Client: The target is a lipocalin family protein from Rhodobacterales, and these are the two starting sequences.
Target: MAATFLAGCEGARAPDDALSFRDTAAPIASQVDVGAQDLEGRWFLRQHIAGAWPRGDRTVQISADGTGLVLREVVLQCNGAIQCETGAVETRYAPSREGRFVRVDQGQTRAAYGGPAALWVLWMDYDRRTFVVGDPGGTYAAIFDHRAQGGADRIIAARDILDWFGYDLARVGETS
Starting binder: DDDDDDDDESDEDRRRRRRRERIQFLLSMLDRLMRYLYSSDDDDERRRRRIRRMIRYLQSELERVLQEEQ

Computed backbone of the complex, before any changes:
Amino acid sequence: MAATFLAGCEGARAPDDALSFRDTAAPIASQVDVGAQDLEGRWFLRQHIAGAWPRGDRTVQISADGTGLVLREVVLQCNGAIQCETGAVETRYAPSREGRFVRVDQGQTRAAYGGPAALWVLWMDYDRRTFVVGDPGGTYAAIFDHRAQGGADRIIAARDILDWFGYDLARVGETS
Amino acid sequence: DDDDDDDDESDEDRRRRRRRERIQFLLSMLDRLMRYLYSSDDDDERRRRRIRRMIRYLQSELERVLQEEQ
């Protein structure tokens, strides 16, 4: 009877769980009243999971293209005393359901350098100033805001939403 | 003849639909959060505090939506 120490969880497949930052058995849902037009604009990355998308990016420009999205991530690289370099990565998403977008240019961009396969808007605040994105697989999480600082109440709300959807908040933090 | 517009939803109807969808989302979230608290003989006081904070925030959002003119 000593085999009960992990009550049937020993057989869980590691590949999906090893790359997940959320409890994938927890429910997750997108906010159905959020469409592409609500996401338009310039957004500052406020919090994310280190090592996952976005990797240290400070801003994302989002354009609505019909019901789809074009994301333009401005990438900054600084090596101490070395010059900072900038680059831009564009990715395109089509809507799959309200508040959910799927990447449609994966075969036309370098896979190691692009955004995730799915963008689910998990929450956007009433005033449309903050939103949080993730995916069912828990491969990333990000909190974006129209301002680089401030809005602590809505950033805290975004973190609480991630926690409710099963993300490990210890992994969610400010960019360095 | 330029009325090939397939979208029969008026701006007013679109606003009403979006309002209904947001109310439904907020009520669904609040229901699940409150059920968690009522079912919780759970000793995780940090999580309970976060849940109560989230409930307060979402209730405030619901109040704002309900105060909108239709």
No lab measurement stands behind what follows: the structures are computed, and each effect is called from a structure prediction model's interface score.

Client: The first edit is R32V, on the binder's helix 1. R32 only grazes the target's P27, W164 and F165. Would R32V disrupt binding to the target?

Consultant: Yes, binding is predicted to be badly disrupted, so the starting design stays the reference. The model finds no placement for V32 that can be trusted. R32's slight contacts don't explain so large a drop.

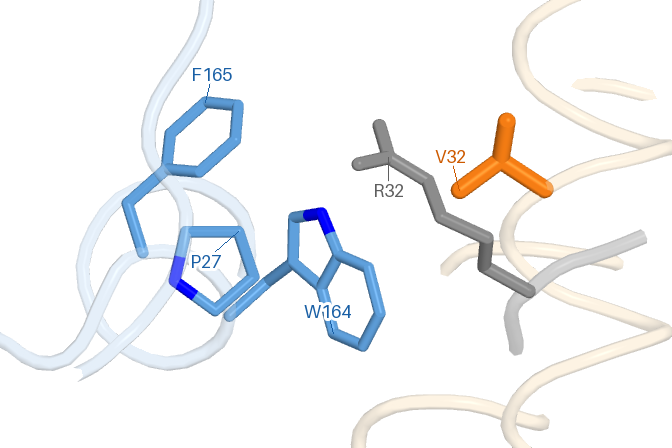
R32V, with the old side chain in gray, the new one in orange and the target's P27, W164 and F165 in blue. Throughout, dashed lines are the polar contacts of just the one model drawn; the text counts only contacts that most of the models share.

Client: Next is Y57F + E61D, both on helix 2. Y57 lies against the target's W123, D153 and A157. E61 packs against D125 and Y126 and H-bonds to the backbone of Y126. Give a verdict: tighter, looser, or same binding?

Consultant: Looser, by prediction, and the reference is unchanged. Neither new side chain gets a reliable position. F57 lacks tyrosine's hydroxyl and D61 is shorter than glutamate, so either could cost something; the round can't say which does.

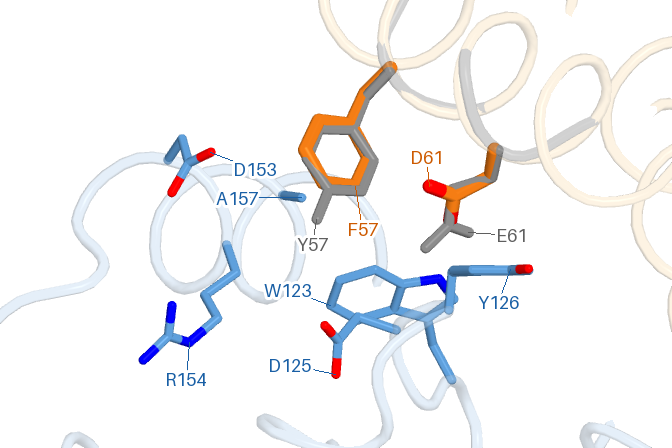
Y57F + E61D, with the target's W123, D125, Y126, D153, R154 and A157.

Client: Now R50K + Y57H on helix 2. R50 forms a salt bridge with the target's D163, and Y57 has the contacts just described. Judge the variant: does binding to the target drop?

Consultant: Yes, it is predicted to drop a long way, and the reference stands. The model can't settle where K50 or H57 sits. Lysine keeps the positive charge, so if K50 is at fault, charge alone isn't enough there. H57 is also smaller and more polar than tyrosine, and the two effects can't be separated.

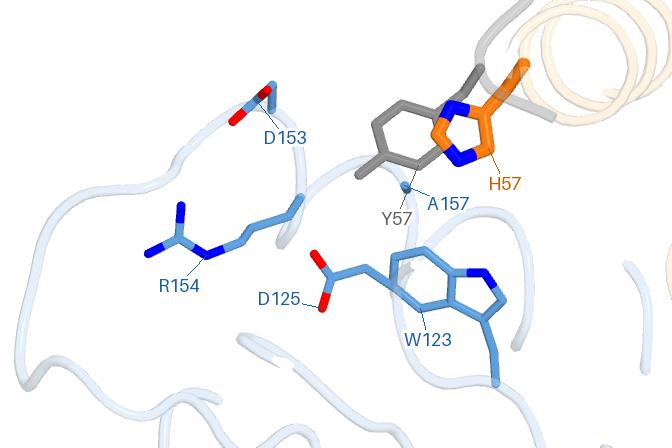
Y57H, with the target's W123, D125, D153, R154 and A157.

Client: R18H is on helix 1. R18 H-bonds to the backbone of the target's D33 and forms a salt bridge with D38, though it also sits near the like-charged R128. Tell me whether R18H affects how the binder binds the target.

Consultant: It seems to: binding is predicted to weaken, and the reference keeps R18. No dependable contacts can be read for H18. Histidine is shorter and mostly uncharged at neutral pH, so it is probably a poor stand-in for arginine beside D38.

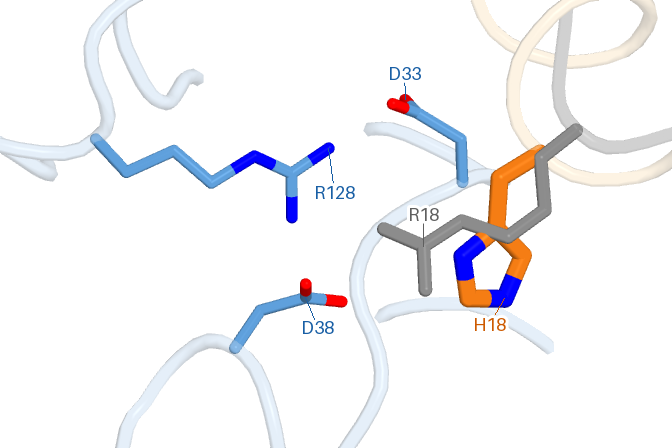
R18H, with the target's D33, D38 and R128.

Client: E61F + E68W puts two aromatics on helix 2. E61 packs against the target's D125 and Y126 and H-bonds to the backbone of Y126; E68 both packs against Y126 and H-bonds to it. Would the pair disrupt binding to the target?

Consultant: Yes, a severe disruption is predicted, and the reference doesn't move. Neither aromatic is placed with any certainty. Both edits remove a side chain that can H-bond, which may be the cost, but the share of each is unknown.

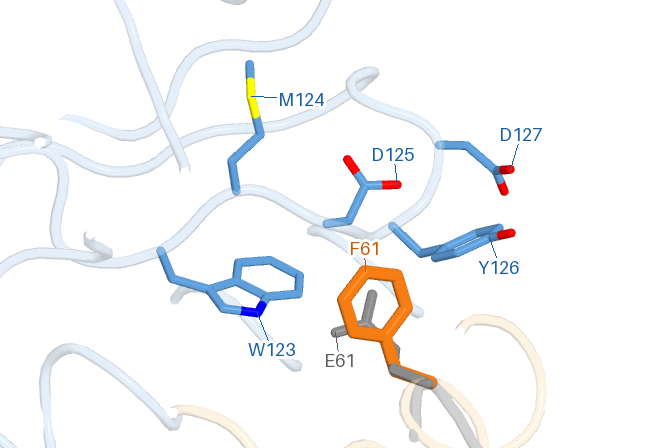
E61F, laid onto the earlier design's pose, with the target's W123, M124, D125, Y126 and D127.

Client: On helix 1, take R32K + Y36R. R32 has only its slight contacts with P27, W164 and F165, while Y36 packs on the target's W164. What's the verdict: tighter, looser, or same binding?

Consultant: Looser, the model predicts, so the reference remains as it was. Where K32 and R36 end up is unclear. Y36R gives up an aromatic ring facing a tryptophan, a plausible loss, though R32K may contribute.

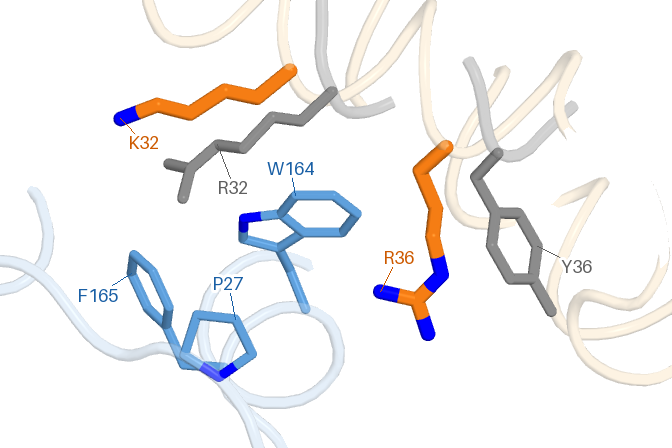
R32K + Y36R, with the target's P27, W164 and F165.

Client: D31T is also on helix 1. D31 has no steady contact with the target. Judge the variant: does binding to the target drop?

Consultant: No, it climbs, and by a wide predicted margin. D31T is carried forward into the new reference. T31 makes no steady contact either, so the interface doesn't explain the gain. An effect within the binder itself is possible, since the edit removes a negative charge, but that is a guess.

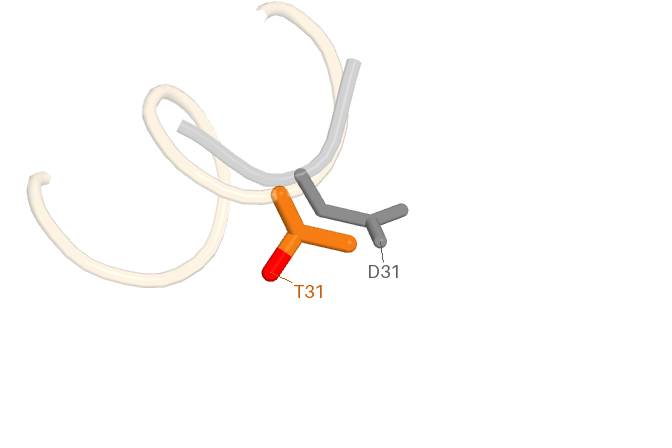
D31T, with no target residue close enough to be drawn.

Client: With T31 in place, R50H returns to helix 2. R50 now packs against the target's D163 as well as forming the salt bridge. Tell me whether R50H affects how the binder binds the target.

Consultant: It seems to: binding is predicted to weaken greatly, and the reference retains R50. H50 has no position worth relying on. Here the edit stands alone, so the loss belongs to position 50. A shorter, mostly neutral side chain probably can't replace arginine's pairing with D163.

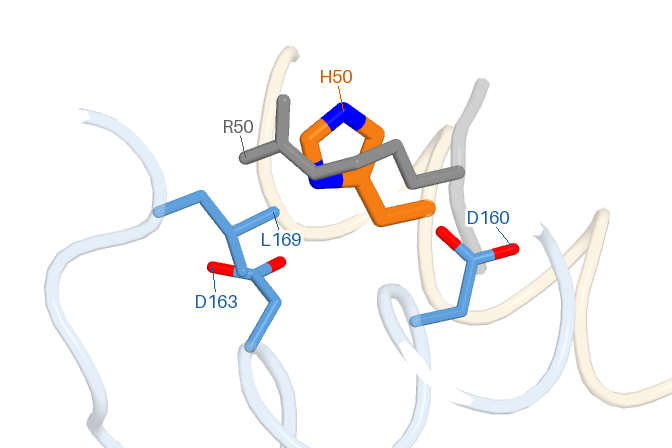
R50H, with the target's D160, D163 and L169.

Client: F25L + R53M touches both helices. F25, on helix 1, packs on the target's Q31 and W123. R53, on helix 2, packs on I156 and forms a salt bridge with D160. Would this pair disrupt binding to the target?

Consultant: Yes, heavily, according to the prediction, and the reference is kept. The model offers no firm contacts for L25 or M53. Methionine has no charge to pair with D160, and leucine has no ring; either loss could matter.

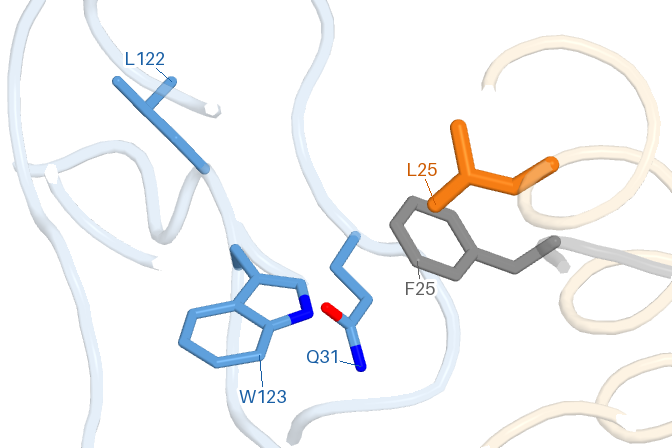
F25L, with the target's Q31, L122 and W123.

Client: E21L + F25Y stays on helix 1. E21 packs on the target's D33, and F25 on Q31 and W123. Tighter, looser, or same binding?

Consultant: Tighter, in the model's prediction, and both edits join T31 in the reference. L21 packs on V32 and D33. Y25 packs on S30 and Q31 and H-bonds to the backbone of L122. M29's packing on W164 is lost, as is E61's closeness to the like-charged D125. A likely reason is that L21 suits V32 and takes a negative charge away from D33, while Y25 keeps the ring and adds a polar group. The gain belongs to the pair.

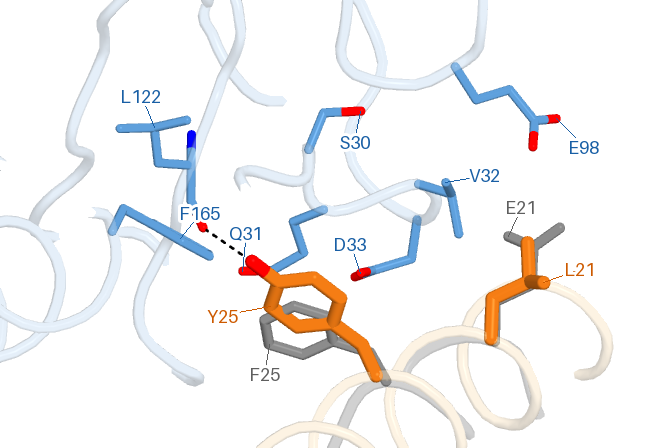
E21L + F25Y, with the target's S30, Q31, V32, D33, E98, L122 and F165.

Client: R22A + M54P again spans both helices. R22 packs on the target's D33 and forms a salt bridge with it; M54, on helix 2, packs on D160, I161 and W164. Judge the variant: does binding to the target drop?

Consultant: Yes, it is predicted to drop sharply, and the reference holds. Neither A22 nor P54 can be located with confidence. Proline tends to break helices, so M54P is a strong suspect, but alanine also strips position 22 of its reach and charge.

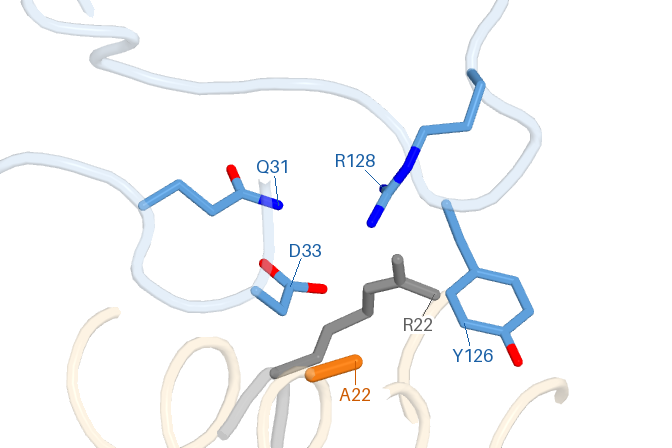
R22A, with the target's Q31, D33, Y126 and R128.

Client: L33F + R64E is the next pair. L33, on helix 1, packs on the target's W164. R64, on helix 2, packs on Y126 and forms a salt bridge with D127, with the like-charged R129 nearby. Tell me whether the pair affects how the binder binds the target.

Consultant: It seems to: binding is predicted to weaken a great deal, and the reference is unaltered. The new contacts can't be made out. R64E would set a negative charge near D127, a reasonable suspect, though L33F isn't cleared.

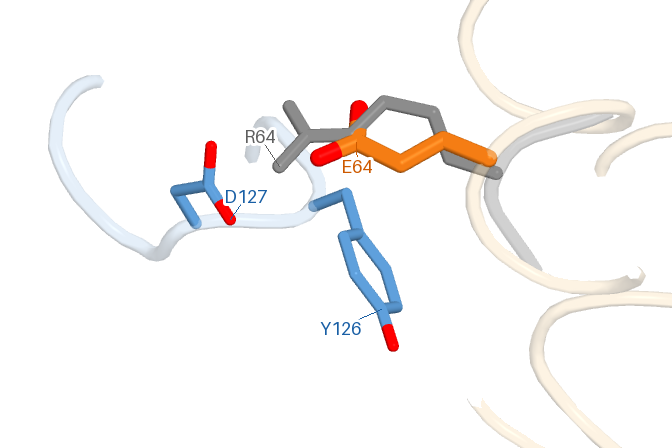
R64E, with the target's Y126 and D127.

Client: R22F + M54L revisits two positions. R22 has its packing and salt bridge with the target's D33, and M54 its packing on D160, I161 and W164. Would these edits disrupt binding to the target?

Consultant: No, they are predicted to enhance it, and both enter the reference. F22 packs on D33, W123, D125 and Y126; L54 keeps D160 and I161 but not W164. Nearby, R18 gains a salt bridge with D33 and packing on R128, and R19 packs on Y126. Y57 loses W123, and E61 loses its contacts with Y126. A large ring among W123 and Y126 probably repays the lost charge at 22, though M54L shares the credit.

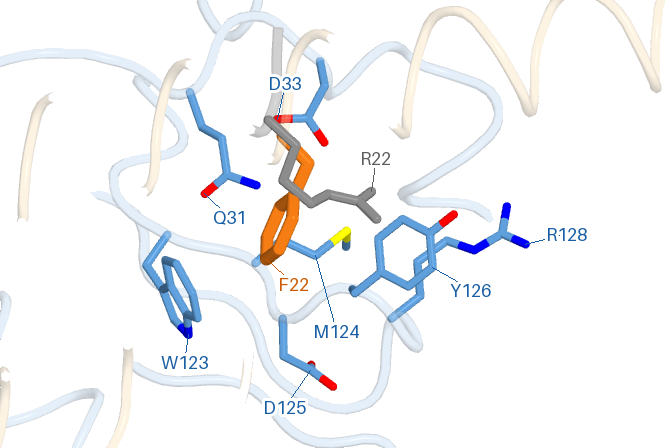
R22F, with the target's Q31, D33, W123, M124, D125, Y126 and R128.

Client: R18E + R32Y is on helix 1. R18 now packs on the target's D33, Y126 and R128, forms salt bridges with D33 and D38, and H-bonds to the backbone of D125 and Y126. R32 only brushes W164. Tighter, looser, or same binding?

Consultant: About the same, the model predicts, so the pair isn't adopted. E18 packs on D33 and sits near the like-charged D38, but forms a salt bridge with R128. Y32 still only brushes W164. Perhaps the new pairing with R128 offsets what R18 gave up.

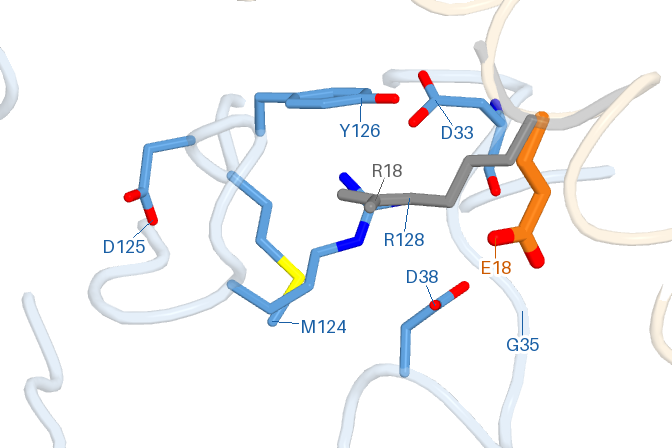
R18E, with the target's D33, G35, D38, M124, D125, Y126 and R128.

Client: R14K + L58R covers one position on each helix. R14 barely meets the target's Q37, and L58, on helix 2, packs on W123. Judge the variant: does binding to the target drop?

Consultant: Yes, it is predicted to drop, and the reference stays put. K14 has no steady contact, and R58 makes only slight ones with Q31, W123, M124 and I161. Y25 gains V32 but loses S30, M29 gains I161, and R47 gains an H-bond to the backbone of W164. R19 loses Y126, and F22 loses W123. Swapping a greasy side chain for a charged one beside W123 is the likelier cost.

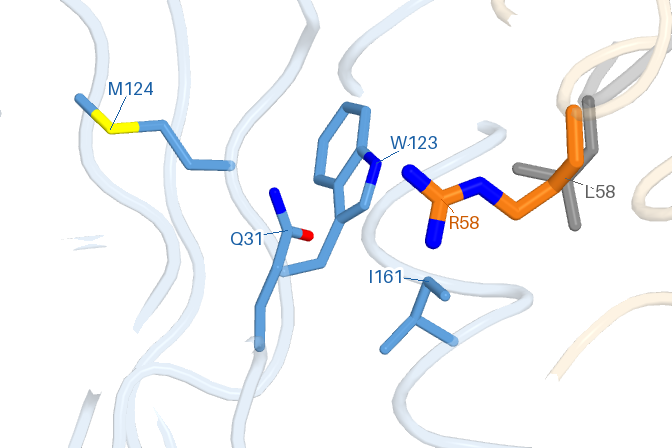
L58R, with the target's Q31, W123, M124 and I161.

Client: Which design is best overall, and what does this target want from a binder?

Consultant: The best is the reference carrying E21L, R22F, F25Y, D31T and M54L, predicted to bind far better than the start.
Best binder: DDDDDDDDESDEDRRRRRRRLFIQYLLSMLTRLMRYLYSSDDDDERRRRRIRRLIRYLQSELERVLQEEQ

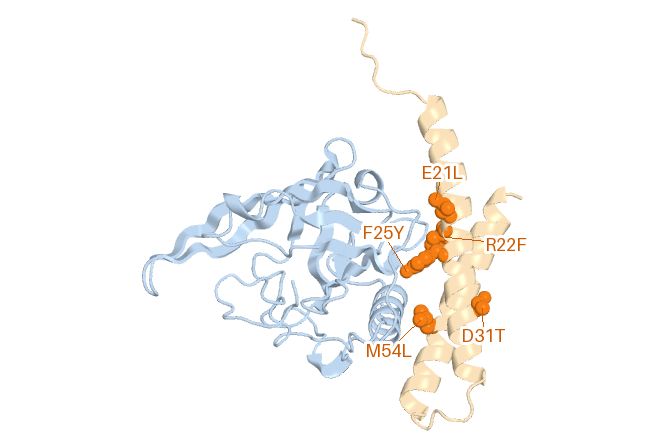
The whole complex, target in pale blue and binder in pale orange, with the side chains that differ from the start as orange spheres.

Consultant: The predictions favor arginine on helix 2 facing the target's acids: R47 and R50 at D163, R53 at D160, R64 at D127. Position 50 has the clearest support, since histidine alone fails there; the evidence at 53 and 64 comes from paired edits, and 47 is untested. On helix 1, R18 serves D33 and D38. Histidine does worse there, while glutamate, tried alongside R32Y, roughly holds level.

Near the target's V32, D33 and W123, they favor leucine at 21, a large aromatic at 22 and tyrosine at 25, all learned from pairs. Around W164, keep L33, Y36 and I51; on helix 2, keep leucine at 54 and 58, and tyrosine at 57. E68 suits Y126.

Avoid proline at 54, negative charge at 64 and arginine at 36 or 58, with the doubt that paired edits leave. Avoid valine at 32 and keep threonine at 31 too, although the contacts explain neither.